# Nanobody edits against a DUF1491 family protein from Ahrensia

Target sequence: MARLASSIVVAAITRMASLHNGAAYIRRRGTEGAGAIFITLYDAETRSYALYEPVPQSIASDEEIDRDSRAFSLLEEGKTDMDLNDRFTREERFDPDFWVVDIEGVSAEILKETILIV

Starting nanobody, the binder (both chains are numbered sequentially): QVKLEESGGGLVQAGGSLRLSCAASERIDSKEVVAWFRQAPGAEREFVAVIFFNLELTYYADSVKGRFTISRDNAKVTVYLQMNNLKREDTAVYFCAVMPALRLSSSRSDKDYWGQGTQVTVSS

In silico complex, binder last:
Amino acid sequence: MARLASSIVVAAITRMASLHNGAAYIRRRGTEGAGAIFITLYDAETRSYALYEPVPQSIASDEEIDRDSRAFSLLEEGKTDMDLNDRFTREERFDPDFWVVDIEGVSAEILKETILIV
Amino acid sequence: QVKLEESGGGLVQAGGSLRLSCAASERIDSKEVVAWFRQAPGAEREFVAVIFFNLELTYYADSVKGRFTISRDNAKVTVYLQMNNLKREDTAVYFCAVMPALRLSSSRSDKDYWGQGTQVTVSS
């Protein structure tokens, strides 16, 4: 099965943030190839984070999304940094190989130009 | 429907160079990603290189980094893979793929944006 490695996708997200005068930080480094990618987006107006989670490939097929595609969905908004840390602590118990990329200074509309959000 | 045609393959001696082309039937959207993969006999397809048009970003597999360069023309209809200092291990069928940003299609359906491949053979 041919797809881009998770590390390449994270690099693309990081580059996107830089090009739009924002910043991206790797909060958690996962496995290079297949690690799940979680994205947080800071909203300066609400002073809170939005959390985007990867769409499972089985659900992606049901939504007519190519199963090899990396799609994301907005999971939660209005989260504190502590809420996110608690969430990722829980995620680590299920899957220790995931990535977390924090983005700031970039709007949700710009993010959607780079990644598929369903 | 976008159609892709690879060209530029052939037989070359080790240490030589080849330039592969991936020509699209229509302009490649700036949000799309173009990647090269290769498949040696008896192996699975492996990633070679990728170019993100709207991010001005390229990435390479470790095995080809420093020897291969991916680029595009200004009309955004042709992507190139310049292959220098070729080794016997580079012998494979090379495929280009056009896909939406940050995702790949591996299906051979009518929605596939894969070419038919071009053979590269590196002799001793």
């Amino acid at each position: 099965m041919a797809r881009l490695a998770s590390s390449i996708v994270v690099a693309a997200i990081t580059r996107m943030a830089s090009l739009h005068n924002g910043a991206a930080y790797i909060r958690r480094r996962g496995t290079e190839g297949a690690g799940a990618i979680f994205i947080t987006l800071y909203d300066a107006e609400t002073r809170s984070y939005a959390l985007y989670e990867p769409v499972p490939q089985s659900i992606a097929s049901d939504e007519e999304i190519d199963r090899d595609s990396r799609a994301f969905s907005l999971l939660e908004e209005g989260k504190t940094d502590m809420d996110l840390n608690d969430r990722f602590t829980r995620e680590e118990r299920f899957d220790p190989d995931f990535w977390v990329v924090d983005i700031e200074g970039v709007s949700a509309e710009i993010l959607k130009e780079t990644i598929l959000i369903v | 429907q976008v159609k892709l045609e690879e060209s530029g393959g052939g037989l070359v001696q080790a240490g030589g160079s080849l330039r592969l082309s991936c020509a699209a039937s229509e302009r490649i959207d700036s949000k799309e990603v173009v990647a090269w993969f290769r498949q040696a006999p008896g192996a699975e397809r492996e990633f070679v290189a990728v170019i993100f048009f709207n991010l001005e970003l390229t990435y390479y597999a470790d095995s080809v980094k420093g020897r291969f360069t991916i680029s595009r023309d200004n009309a955004k209809v042709t992507v190139y893979l310049q292959m220098n200092n070729l080794k016997r291990e580079d012998t494979a069928v090379y495929f280009c793929a056009v896909m939406p940003a940050l995702r790949l299609s591996s299906s051979r359906s009518d929605k596939d944006y894969w070419g038919q491949g071009t053979q590269v053979t590196v002799s001793s």

All structures and binding effects here are computed predictions, not laboratory measurements.

## Y59G

Would Y59G be a step backward from the starting design, our first reference? Yes, predicted binding worsens.

The binder's Tyr59, in CDR2, rests against Ile8 and Ala11 on a target helix. Glycine makes no lasting contact, and the binder shifts. Its Leu55 and Leu57 pick up contacts, but these apparently cannot replace a ring covering that nonpolar patch.

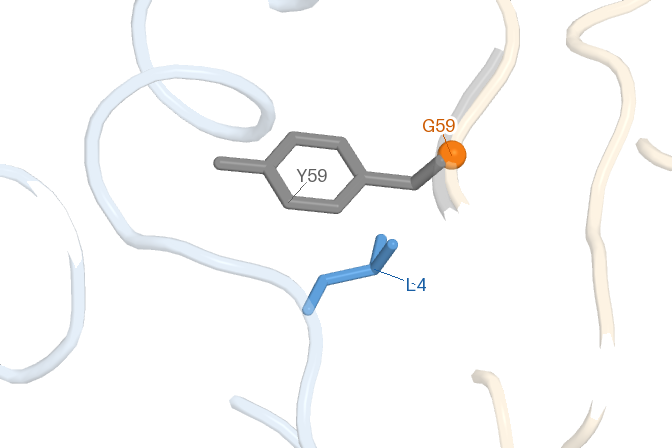
Y59G near target Leu4, with the old side chain gray, the new one orange and target residues blue. These views use one predicted model apiece and draw its polar contacts as dashes; the text counts only contacts that most of the models share.

## L102M/R103Y

Does the L102M/R103Y variant retain, exceed or fall short of the reference's binding? It is predicted to retain it.

In CDR3, Leu102 touches target Val9, Thr114 and Ile115, while Arg103 lies against target Leu116. After a shift in pose, Met102 only grazes Leu116 and Tyr103 only grazes Val9. The contacts do not explain why this thinner packing costs nothing. The starting design remains the reference.

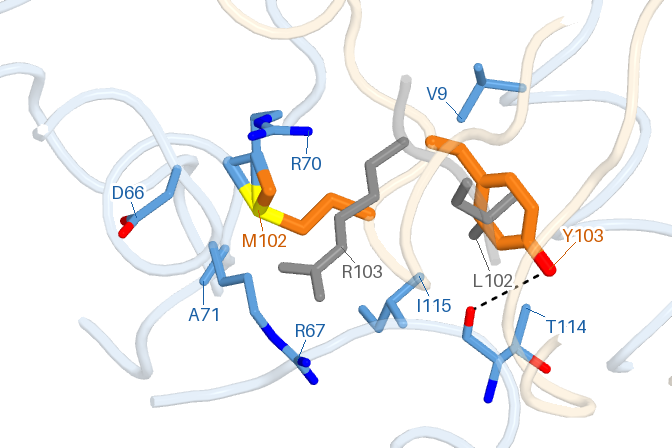
L102M/R103Y with target residues including Val9, Thr114 and Ile115.

## K31G/S106W

If we introduce K31G/S106W, should we expect improvement? No, expect no meaningful change.

Lys31 in CDR1 brushes target Glu113, a contact glycine drops. In CDR3, Ser106 skims target Asp66, whereas tryptophan reaches target Ala2. The binder moves, gaining hydrogen bonds to the target backbone while its Leu102 leaves Val9 and Ile115. Gains and losses plausibly cancel, and neither edit is kept.

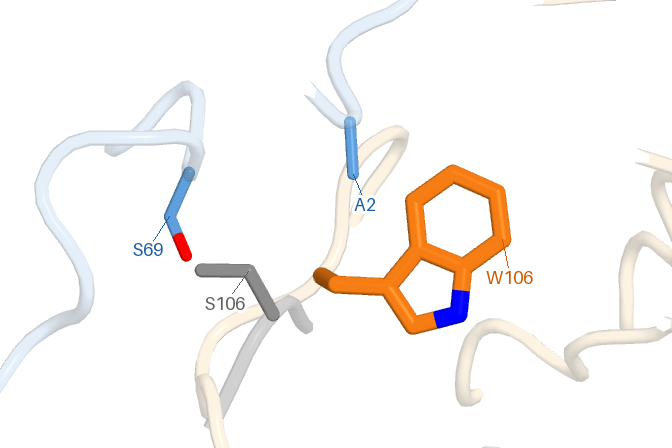
S106W with target Ala2 and Ser69.

## L55M/L57P

After L55M/L57P, does the binder hold the target more or less avidly? Far less avidly, the prediction suggests.

Both CDR2 leucines lie on the target helix. Leu55 covers Ala12, Met16 and Leu19 and forms a backbone hydrogen bond to Arg15, while Leu57 meets Ala12 and Arg15. The variant cannot be placed reliably on the target. Proline may distort the loop, though its effect cannot be separated from methionine's.

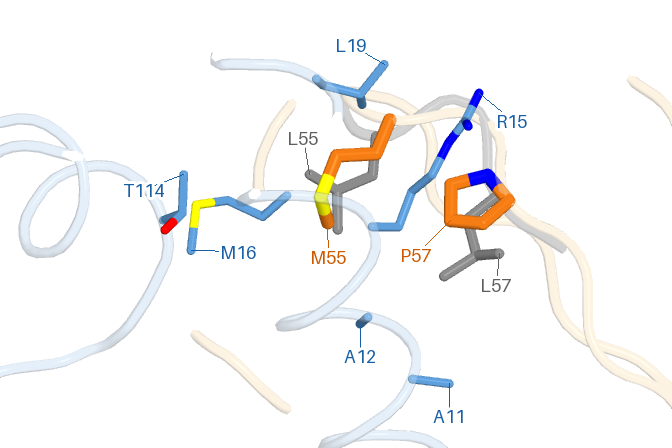
L55M/L57P with target residues including Ala12, Arg15, Met16 and Leu19.

## F52L

Would F52L set this binder back? Yes, predicted binding worsens sharply.

Phe52 in CDR2 spans target Leu4, Ile8 and Ala12. With leucine, no dependable binding arrangement emerges. Since leucine is also hydrophobic, this single edit suggests that the site needs the reach or flat shape of an aromatic ring.

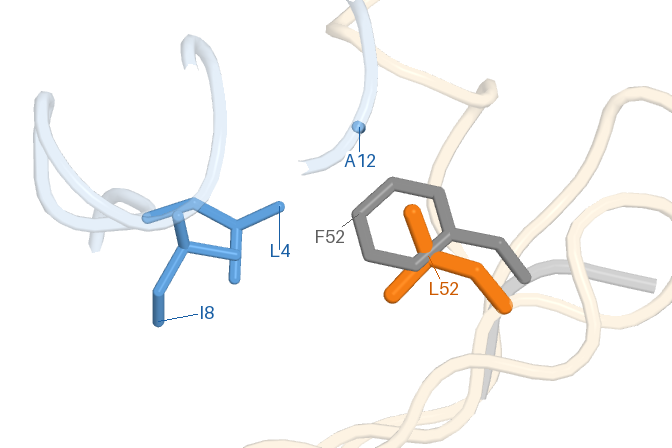
F52L with target Leu4, Ile8 and Ala12.

## F53A/L57F/R103K/D112T

Does F53A/L57F/R103K/D112T match, exceed or fall short of the reference? It exceeds it in predicted binding.

In CDR2, position 53 makes no lasting contact either way, while Phe57 keeps leucine's contacts with target Ala12 and Arg15 and adds Ala11. In CDR3, where Arg103 met only target Leu116, Lys103 runs along the target from Lys112 to Leu116, hydrogen-bonding to its backbone twice.

Thr112 replaces an unengaged binder aspartate and hydrogen-bonds to target Asp68, plausibly suiting that acidic loop better than a negative charge does. No edit can be credited alone, and all four enter the new reference.

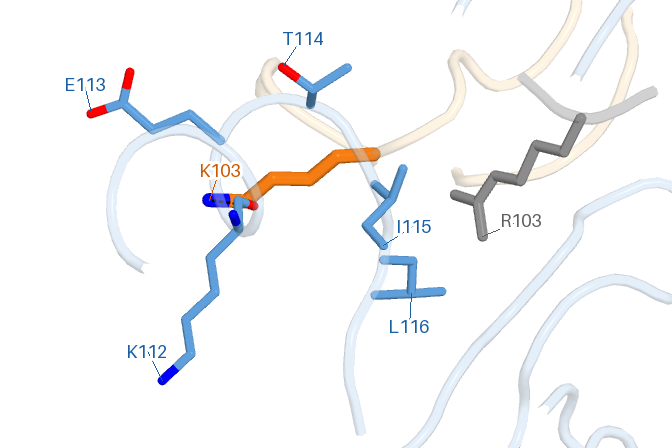
R103K with the target stretch from Lys112 to Leu116.

## V50T/F57S/L102D/T112R

Should we expect V50T/F57S/L102D/T112R to improve the binder? No, expect a steep decline.

In the reference, CDR2's Val50 touches target Leu4 and Phe57 covers the helix. CDR3's Leu102 contacts target Val9, Thr114 and Ile115, and Thr112 bonds to Asp68. The variant has no trustworthy placement. Making three hydrophobic contact residues polar or charged is a likely cause, although the bulky Arg112 may contribute.

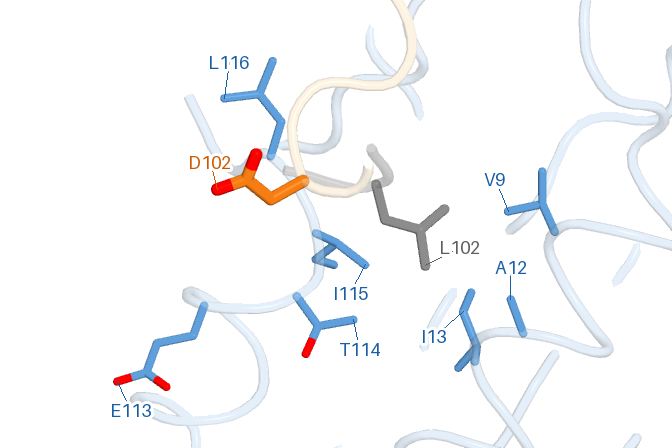
L102D with target residues including Val9, Thr114 and Ile115.

## D29F/E32Y

With D29F/E32Y, is binding more or less avid? Apparently neither; predicted binding is about the same.

These CDR1 positions make no sustained target contact, whether acidic or aromatic, so the new rings probably have nothing to cover. Elsewhere, binder Arg108 gains a salt bridge to target Glu63, and binder Lys103 loses touch with Leu116. The reference stands.

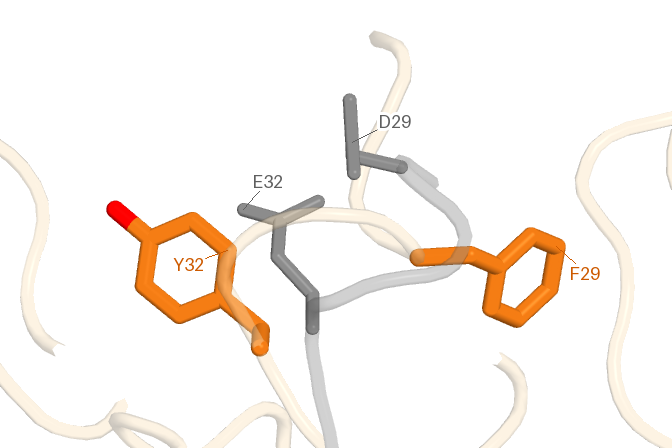
D29F/E32Y, with no target residue close enough to draw.

## L55W/L102Y

Would L55W/L102Y be a step backward? Yes, a large one in the prediction.

Leu55 in CDR2 sits against target Ala12, Met16 and Leu19, and Leu102 in CDR3 against Val9, Thr114 and Ile115. With both enlarged, the model finds no convincing complex. The rings may crowd sites that accommodate leucine, but either edit could be responsible.

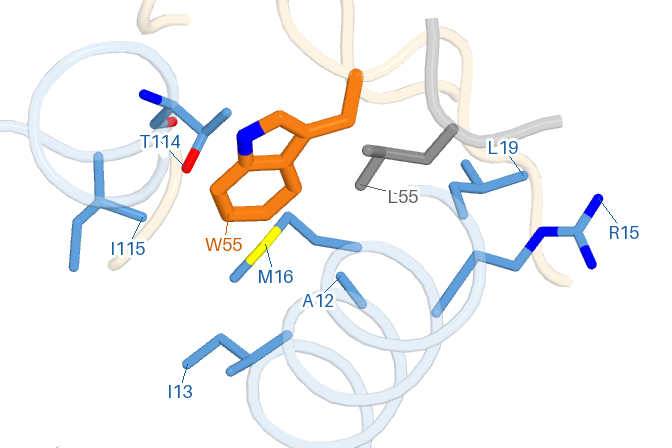
L55W with target residues including Ala12, Arg15, Met16 and Leu19.

## F52N/E56V/F57L/L102Q

Does F52N/E56V/F57L/L102Q keep, surpass or fall short of the reference's binding? It is predicted to fall far short.

The edits remove two CDR2 rings from the target helix, eliminate Glu56's salt bridge to target Arg15, and make CDR3's Leu102 polar. The variant's position on the target is unresolved. Losing the ring at 52 could be enough, as F52L suggests, but the other edits may add to the cost.

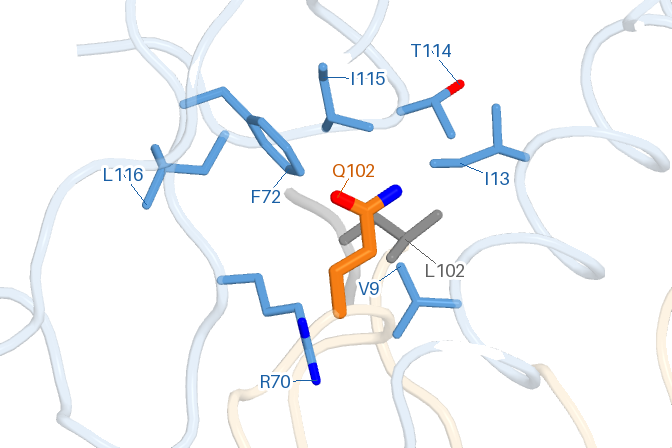
L102Q with target residues including Val9, Thr114, Ile115 and Leu116.

## L55F

If we introduce L55F alone, should the binder improve? No, expect a decline.

Phe55 in CDR2 still touches target Ala12, Met16 and Leu19, and now lies against Arg15. The backbone hydrogen bond to Arg15 passes from binder residue 55 to Glu56, and binder Met99 loses target Arg3. The contacts give no clear reason for the decline; perhaps the ring seats the loop less comfortably than leucine does.

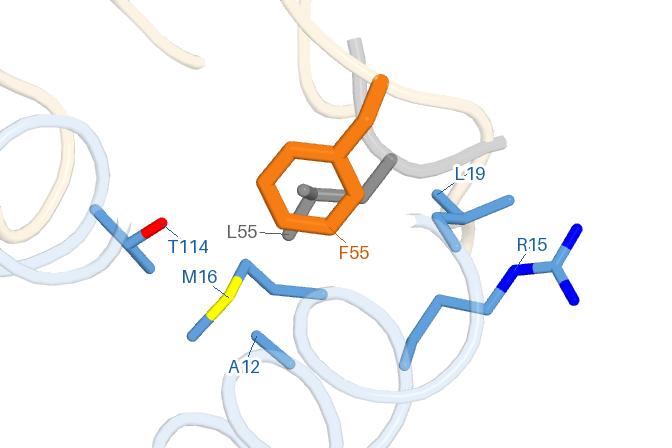
L55F with target Ala12, Arg15, Met16, Leu19 and Thr114.

## M99Y/D110N

After M99Y/D110N, does the binder grip more or less avidly? More avidly, according to the prediction.

Both positions are in CDR3. Met99 touches target Arg3 and Leu4, whereas Tyr99 contacts Leu4 and Asp68 and hydrogen-bonds to the backbone of Ala2. Asp110 only skims target Asp66 and Ser69, whereas Asn110 bonds to the backbone of Glu63 and meets Ile65 and Leu116.

The pose shifts, and binder Thr112 gains hydrogen bonds to target Asp66 and Ser69, while binder Phe52 and Lys103 give up some contacts. Replacing a negative charge with a hydrogen-bond donor plausibly suits this acidic region. The pair is carried forward as the new reference.

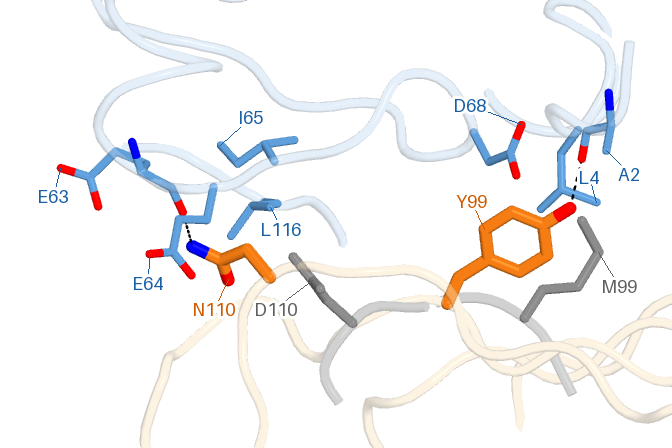
M99Y/D110N with target residues including Ala2, Leu4, Glu63, Ile65 and Asp68.

## F52E/P100A

Would F52E/P100A cost this binder ground? Yes, modelled binding worsens.

Phe52 in CDR2 covers target Ile8 and Ala12, and Pro100 in CDR3 touches target Ser69 and Leu116. Neither replacement holds a contact, and binder Asn110 loses its bond to Glu63. Glutamate likely suits the nonpolar patch poorly, and alanine may loosen CDR3, but their shares are unknown.

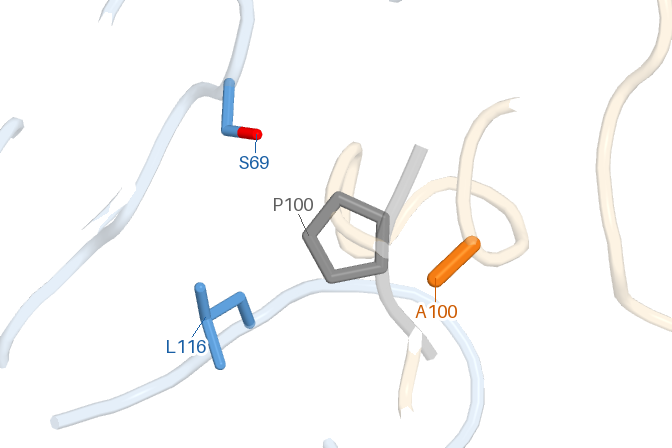
P100A with target Ser69 and Leu116.

## Y99F/N110G

Does Y99F/N110G retain, exceed or fall short of the reference's binding? It falls short in the prediction.

Lacking a hydroxyl, Phe99 keeps target Leu4 but loses the bond to Ala2 and the contact with Asp68. Gly110 trades asparagine's contacts with target Glu63, Ile65 and Leu116 for backbone bonds to Asp66 and Ser69. The binder's framework Trp114 also loses its bond to Asp68. Together, the two polar CDR3 side chains appear to be worth keeping.

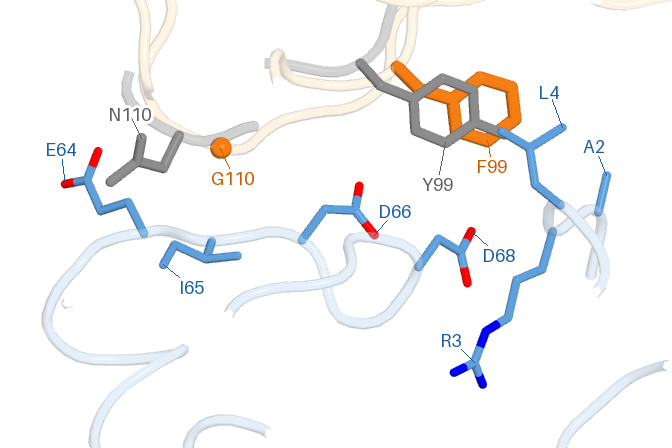
Y99F/N110G with target residues including Ala2, Leu4, Ile65, Asp66 and Asp68.

## F52Y

If we introduce F52Y, should we expect improvement? Yes, improvement is expected.

Phe52 in CDR2 touches target Ile8 and Ala12, while Tyr52 keeps only Ala12. Binder Leu55 gains target Thr114, and binder Asn110 loses Leu116. No new hydrogen bond appears, so the contacts leave the gain unexplained, although keeping a ring fits the earlier results here. This variant becomes the reference.

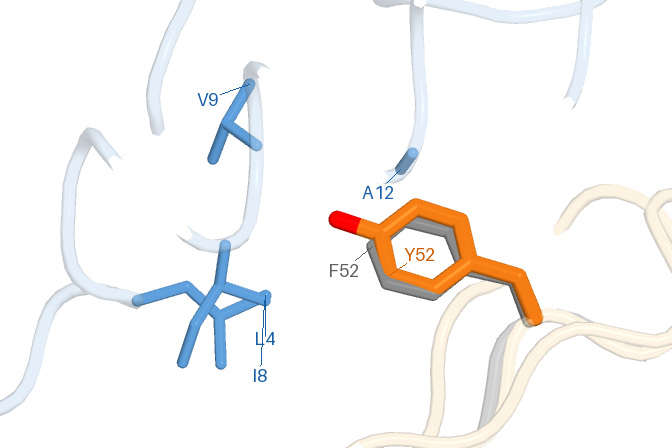
F52Y with target Leu4, Ile8, Val9 and Ala12.

## The resulting design

The best design carries F52Y/F53A/L57F/M99Y/R103K/D110N/D112T. Its interface is modelled with confidence, and its predicted binding is far better than the starting design's.

Final sequence: QVKLEESGGGLVQAGGSLRLSCAASERIDSKEVVAWFRQAPGAEREFVAVIYANLEFTYYADSVKGRFTISRDNAKVTVYLQMNNLKREDTAVYFCAVYPALKLSSSRSNKTYWGQGTQVTVSS

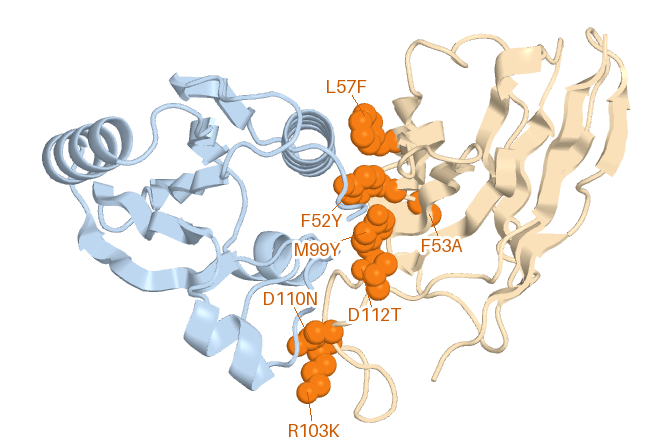
The final complex, with the target pale blue, the binder pale orange and side chains that differ from the start as orange spheres.

## What this target wants

On the target helix from Ile8 to Leu19, the predictions favor a largely hydrophobic CDR2. It has an aromatic ring at 52, preferably tyrosine, leucine rather than phenylalanine at 55, and rings at 57 and 59, with Glu56 pairing with target Arg15. Binder Phe37, Phe47, Val50 and Trp114 cover the target's Ala2, Leu4 and Ile8.

Along the acidic target stretch from Glu63 to Ser69, the predictions favor neutral hydrogen-bonding side chains in CDR3: Asn110, Thr112 and Tyr99, which also reaches target Ala2. Binder Pro100 adds packing beside them. The evidence for these residues, and for Phe57, comes from combined edits.

The predictions argue against losing the ring at binder position 52 or 59. More tentatively, they disfavor proline or serine at 57, aspartate at 110 and 112, and polar or aromatic residues at 102, although Leu102 and Lys103 are not among the final model's steady contacts. Rings added at CDR1 positions 29 and 32 bring no predicted benefit.